# Tuning a minibinder against a C-type lectin domain

The target was a C-type lectin domain-containing protein from Percomorphaceae.

Target sequence: QCSRCLPGWKEHASRCFFLSSVDKTWENARINCLDHKGDLAVVHNAEDQAFLTNMTFQFKKANPAWIGLQDLVKEGNFFWVNGDKLKLDVRFWRPGEPNNSVATWDTDQAGQDCVSMVPPDVVGPEGWMNNWDDISCTGKRHYICE

Starting binder sequence: QSQRESFRRLMRRMMRIARLYAEQRARLSPASLRRIIGRQLATPLIIFFGRNERLVQRLVRRILDILERNRRESVIERLIREALEEGVREQ

Co-folded model of the target and the binder:
């Protein structure tokens, strides 16, 4: 239970969350979260999404961050790290996402997308929470553990 | 057909996790290694086999044992493939 969060972790909805200060690939980010006996963050509802979006800001700037969503086993079908399928009513994609884009030079990563939060740099009510971007899992980003 | 593609992607995931196991072996205690890698194995297995908890737990343990006991990637791949194919037949 997370009723008393570790130093540096923030409490929300009786869970504890941590935004990394360093960039890692999705897989190495997940290892770090697991090493702290957690995992990459799972978004269950709009309240989670709002909290986590706000958490990505430092010094008036969004810091793109991995969350625990990916389509690594079933291409085009997104699942959370806990094995749950992405629900129709809990989706916060940026306009035009997911697009399954892969750089033409990165053939080893074809069809292997991981999800990060990439909010606009301006804190605002609309569109601010629709910030998920599907990108190659080998990219390096900050990450959110819970 | 899509099942065959999902199986190929599952094998790719298993082999990436096997390489992560090897990379982390020097840094992590044996208990931590099995816990962390076990969680990483569970996700793709749950996605592929569904929430068949007994099968998934058995496969996680079997694959961890394979990773602990073997160093050659070709041997690890063959043994993991055999384990997963047995899991498919059990369903």

Every structure described here, and the effect of every sequence change, was predicted by computation rather than measured.

## Binder helices 1 and 2 and the loop between them

Variant R12Y+L20V+I47M had far lower predicted affinity than the starting binder, which remained the current lead. Originally, binder L20 lay against target E27 and I31, binder I47 rested on target V73, K74 and F79, and binder R12 grazed target Q112. The variant could not be placed reliably on the target. Disturbing two hydrophobic contacts at once may have been costly, but no single mutation could be blamed.

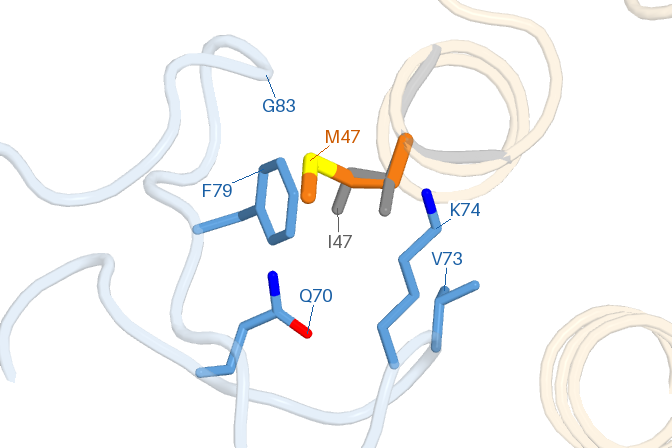
I47M overlaid on the earlier pose near target V73, K74 and F79, with the old side chain gray, the new one orange and target residues blue. In every panel, a dashed line is a polar contact in that particular model; only those that persist from model to model count as bonds in the text.

R13F+I36V+Q40K left the binder's modelled hold on the target far looser, and was discarded. In the current lead, binder R13 formed a salt bridge with target E27, while binder I36 and Q40 both leaned on target L34. No dependable arrangement emerged for the variant. Valine may have covered that leucine less well, and lysine would have brought a positive charge near target R30.

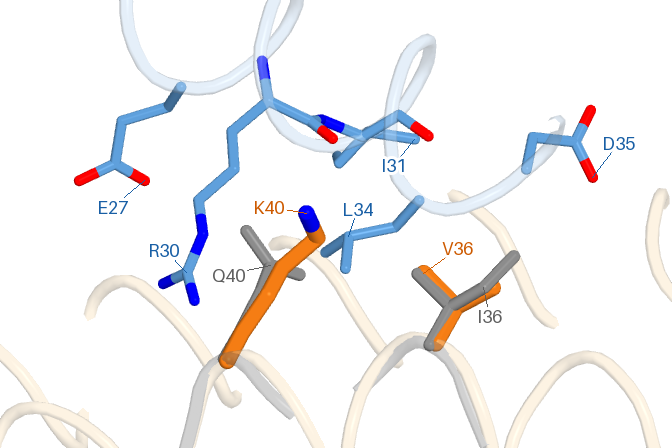
Q40K and I36V overlaid on the earlier pose, with target R30, I31, L34 and D35.

With E5R+R13F, predicted affinity improved, and this variant became the current lead. Binder E5 had sat near the like charge of target E75, whereas R5 just brushed that residue. Binder F13 gave up the salt bridge to target E27 but covered target V73 as well as L72. Relief of repulsion, broader hydrophobic contact or both could explain the gain. Evidently R13F did not by itself rule out a good predicted fit.

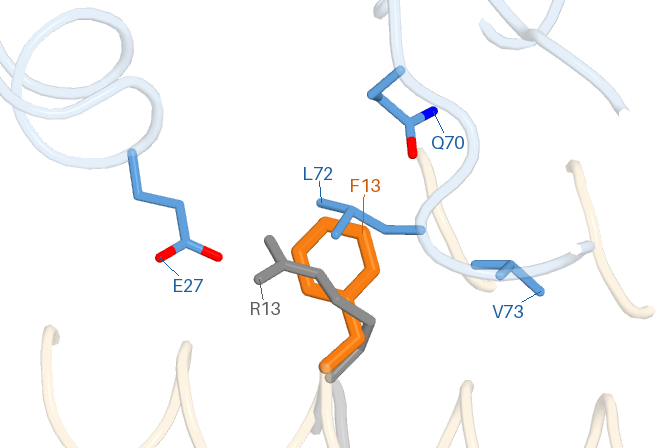
R13F beside target E27, L72 and V73.

F13Y+L28F+P44G was expected to improve binding, and all three mutations were carried forward. Binder Y13 kept the ring contact with target L72 and V73. In the binder's loop, L28 had scarcely reached target D35, but the larger F28 settled against both I31 and D35, a plausible source of the gain. Binder G44, like the proline before it, only skimmed target V73. Elsewhere, binder R27 gained a hydrogen bond to target N32, while target V73 lost a backbone hydrogen bond from binder R9 and its packing with binder F48.

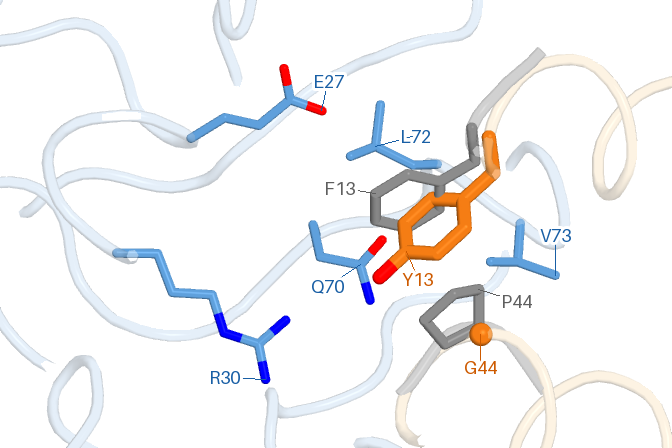
F13Y and P44G with target E27, R30, L72 and V73.

## The rim of the interface and beyond

Applied to the current lead, S6N+R16M+F48H was predicted to be neutral for binding and was not kept. Binder R16 had made a salt bridge with target E27 and a hydrogen bond with target Q112; methionine simply lay against E27. A new hydrogen bond from binder Q40 to that glutamate may have offset the loss. Binder N6 and H48 made only glancing contact around target K74.

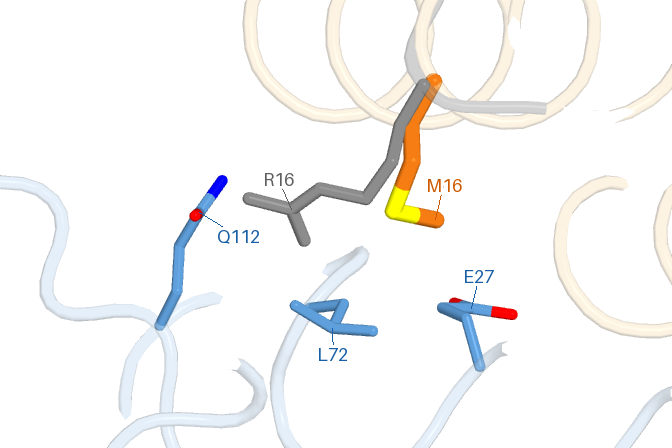
R16M with target E27, L72 and Q112.

Q3R+Q57D+L79A was predicted to leave binding unchanged, and the current lead stood. These positions lay on binder helices 1, 3 and 4, and none had lasting contact with the target before or after mutation, which probably explained why changes in charge and size mattered so little.

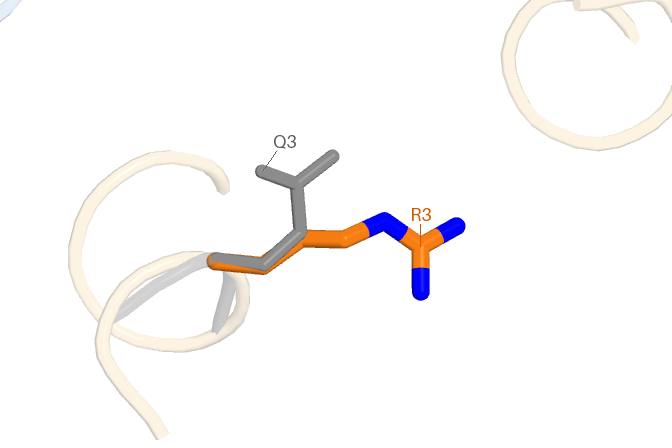
Q3R, with no target residue close enough to be drawn.

## Around target I31, L34 and V73

Variant I37F+Q40M increased predicted affinity and became the current lead. On helix 2, binder I37 had made no lasting contact, but phenylalanine reached target I31. Binder M40 kept the glutamine's contacts with target R30 and L34 and added I31, while binder Q24 ceased to pack there. Together, the mutations appeared to surround an exposed hydrophobic patch on the target helix with nonpolar side chains in place of polar ones.

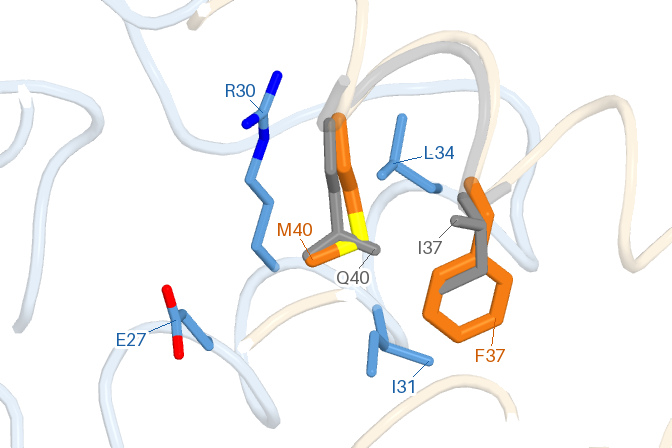
Q40M and I37F with target R30, I31 and L34.

L10M+R39I left the computed hold on the target much looser and was dropped. Binder L10 had rested on target V73, and binder R39 had both lain along target L34 and paired with target D39. Isoleucine could not supply that salt bridge, which offered one explanation. However, the variant had no trustworthy bound structure, and L10M may also have contributed.

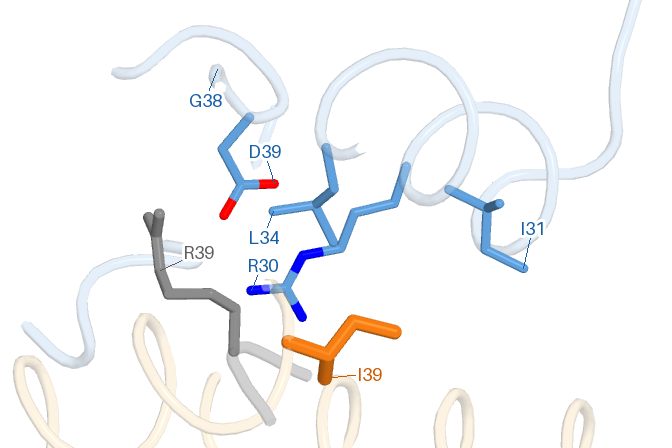
R39I overlaid on the earlier pose, with target L34, G38 and D39.

With S6E+M40Q+G44P, predicted affinity worsened sharply, so the current lead stayed. No clear docking was found. The variant removed binder M40 from target R30, I31 and L34, and put an acid at binder position 6, which had grazed target V73 and K74. Glutamine 40 and proline 44 had both been tolerated in the starting binder, so repulsion between binder E6 and target E75 was a reasonable suspect, though it was not tested alone.

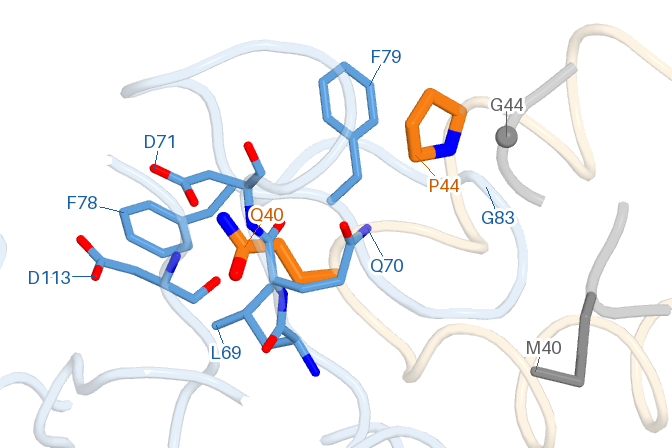
M40Q and G44P overlaid on the earlier pose, with target Q70, D71 and F79.

L10W+I36Q was expected to weaken binding greatly and was rejected. Binder I36 had spanned target I31, L34 and D35, whereas glutamine retained only L34. Despite its size, binder W10 hardly met target V73, against which leucine had packed. Binder F37 also lost target I31 and binder R35 lost target K37, although binder Q24 regained I31. A polar group in the hydrophobic patch, an oversized ring or both may have shifted the helices.

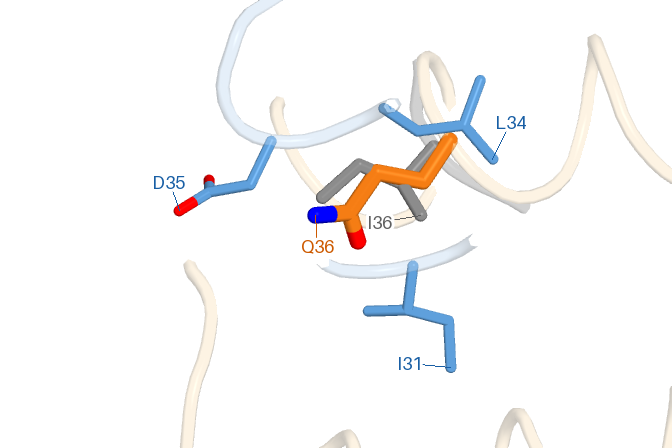
I36Q with target I31, L34 and D35.

Applied to the current lead, Q24A+L67F+E77R was predicted to be neutral and was not adopted. Binder Q24 had only brushed target N28 and I31, and alanine made no lasting contact, so little seemed to be at stake. Binder positions 67 and 77, on helices 3 and 4, stayed out of the interface.

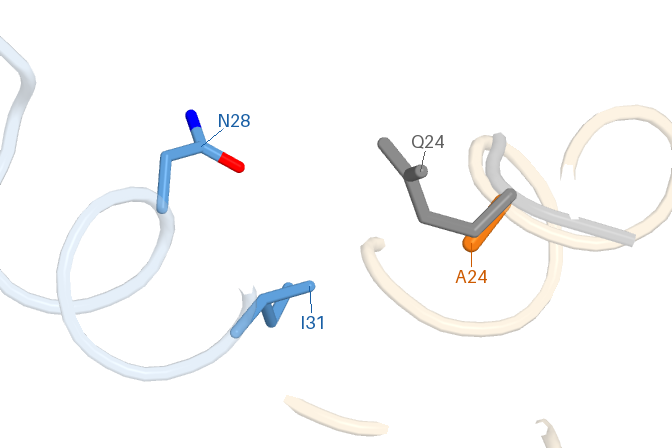
Q24A with target N28 and I31.

## The target loop from Q70 to D84 and the neighboring helix

R9F+R35F+I47M was predicted to leave binding about the same, and the current lead was retained. Binder R9 had hydrogen-bonded to the backbone of target D71 and L72 and formed a salt bridge with E75; phenylalanine kept only the packing against target V73. Binder F35 met target K37 as arginine had. Binder M47 lost target K74 but added Q70 and D71, and binder R51 gained target G83, perhaps compensating. Tolerance of I47M here suggested that R12Y or L20V had mattered more in the first variant.

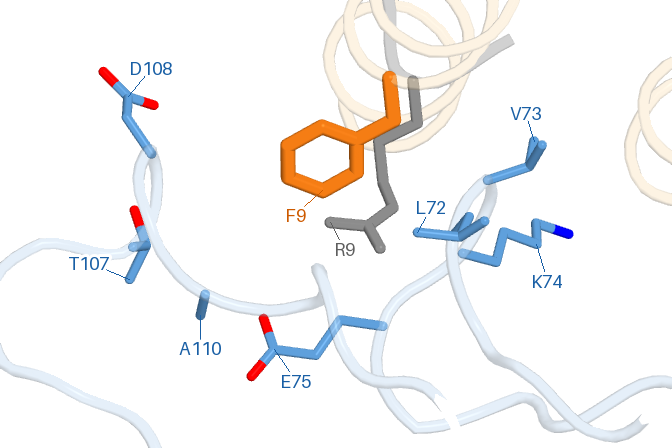
R9F with target L72, V73, K74 and E75.

Variant R9F+I36L+I47W decreased predicted affinity relative to the current lead and was set aside. Binder F9 again lacked arginine's polar contacts. Binder W47 still covered target V73, K74 and F79 but lost the backbone hydrogen bond to K74, and neither binder L36 nor F37 packed against target I31. Since R9F had just been tolerated, the altered shapes at positions 36 and 47 seemed likelier causes, unless its earlier partners had masked a cost.

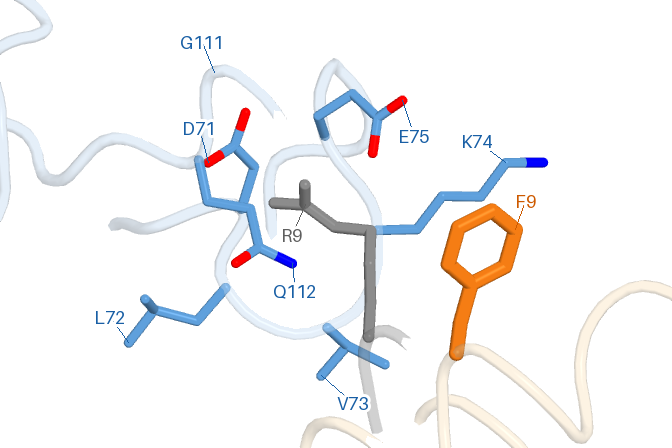
R9F with target D71, L72, V73, K74 and E75.

R5D+M40R left the modelled hold far looser and was not carried forward. Binder R5 had no persistent contact in the current lead, while binder M40 lay among target R30, I31 and L34. The variant found no reliable position, as had happened with the one containing Q40K, suggesting that a positive charge fitted poorly beside target R30. Binder D5 might also have revived the repulsion with target E75.

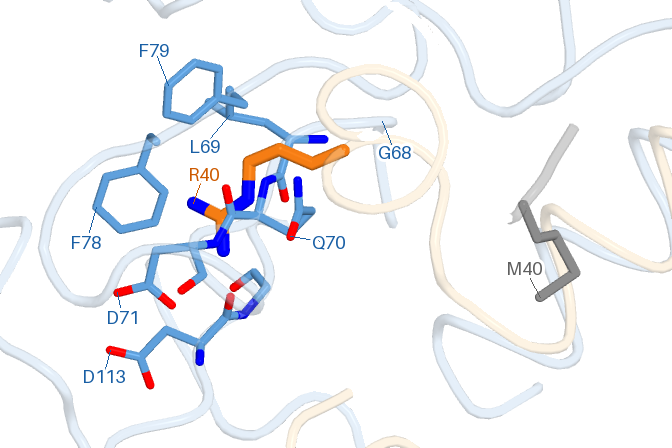
M40R overlaid on the earlier pose, with target Q70, D71, F79 and D113.

With S6R+F48H, predicted affinity was maintained, and the current lead was unchanged. Binder R6 only skimmed target K74, much as serine had, and binder H48 lost phenylalanine's faint contact with target V73. Both positions appeared to contribute little from the rim.

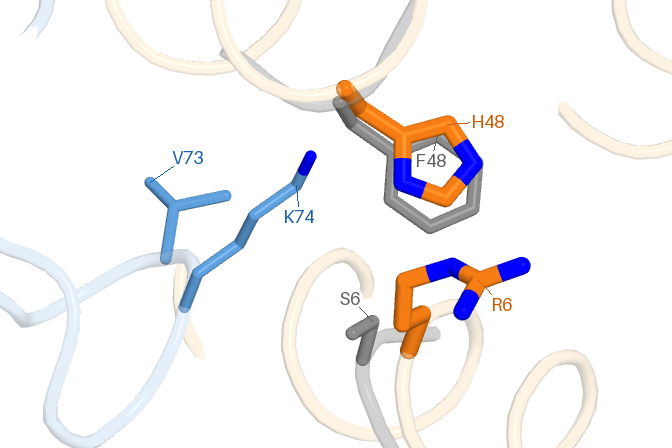
S6R and F48H with target V73 and K74.

L20F+I47V+R51T was expected to weaken binding and was discarded. Binder R51 had formed a salt bridge with target D84 and a hydrogen bond to the backbone of N82; the short threonine reached neither. Binder V47 kept its packing partners but lost the backbone hydrogen bond to target K74. Binder F20 still met target E27 and I31, while binder R16 lost its bond to target Q112. The missing polar contacts plausibly accounted for the decline.

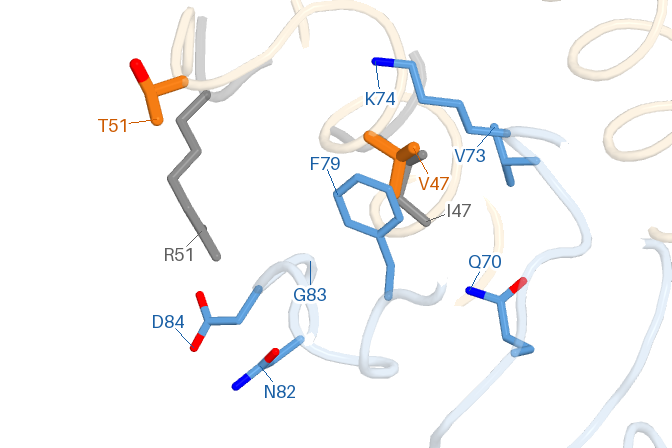
I47V and R51T with target K74, F79, N82 and D84.

Applied to the current lead, R39Y+I47V was predicted to be strongly detrimental and was rejected. No convincing complex was obtained. Tyrosine could not reproduce the salt bridge from binder R39 to target D39, and valine offered less surface to target V73, K74 and F79. Because the preceding variant had still docked with I47V, and both variants lacking R39 had fared very poorly, loss of the arginine was the likelier cause.

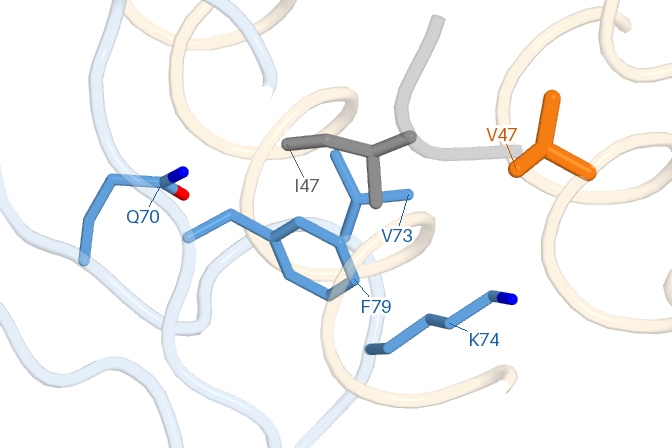
I47V overlaid on the earlier pose, with target Q70, V73, K74 and F79.

## The whole interface

The best design carried E5R+R13Y+L28F+I37F+Q40M+P44G and was predicted to bind far better than the starting binder, with a confidently modelled interface.

Final binder sequence: QSQRRSFRRLMRYMMRIARLYAEQRARFSPASLRRIFGRMLATGLIIFFGRNERLVQRLVRRILDILERNRRESVIERLIREALEEGVREQ

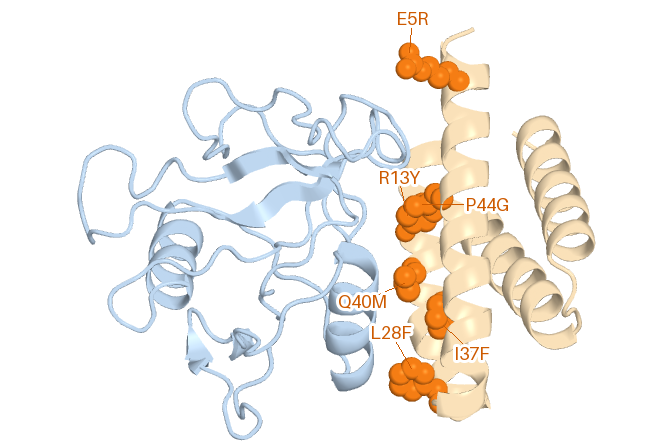
The final complex, with the target pale blue, the binder pale orange and side chains that differ from the start shown as orange spheres.

The predictions favored a binder that covered two hydrophobic patches. Around target I31 and L34, they favored nonpolar side chains at binder L20, F28, I36, F37 and M40. Around target L72, V73 and F79, they favored an aromatic ring at binder position 13 and medium-sized nonpolar residues at 10 and 47. Because mutations always came in groups, these individual preferences remained inferences.

At the edges, the predictions favored arginines facing target acids, especially binder R39 with target D39 and, less clearly, binder R51 with target D84. Binder R9 and R16 could be replaced in variants that gained other contacts. Binder T43 hydrogen-bonded to target R30 and V81 but was never varied. The changes to avoid, judging by the variants predicted to bind less well, were removal of R39 or R51, a positive charge at binder position 40, a polar or reshaped residue at 36, tryptophan at 10 or 47, valine at 20 or 47, and acids at 5 or 6 near target E75.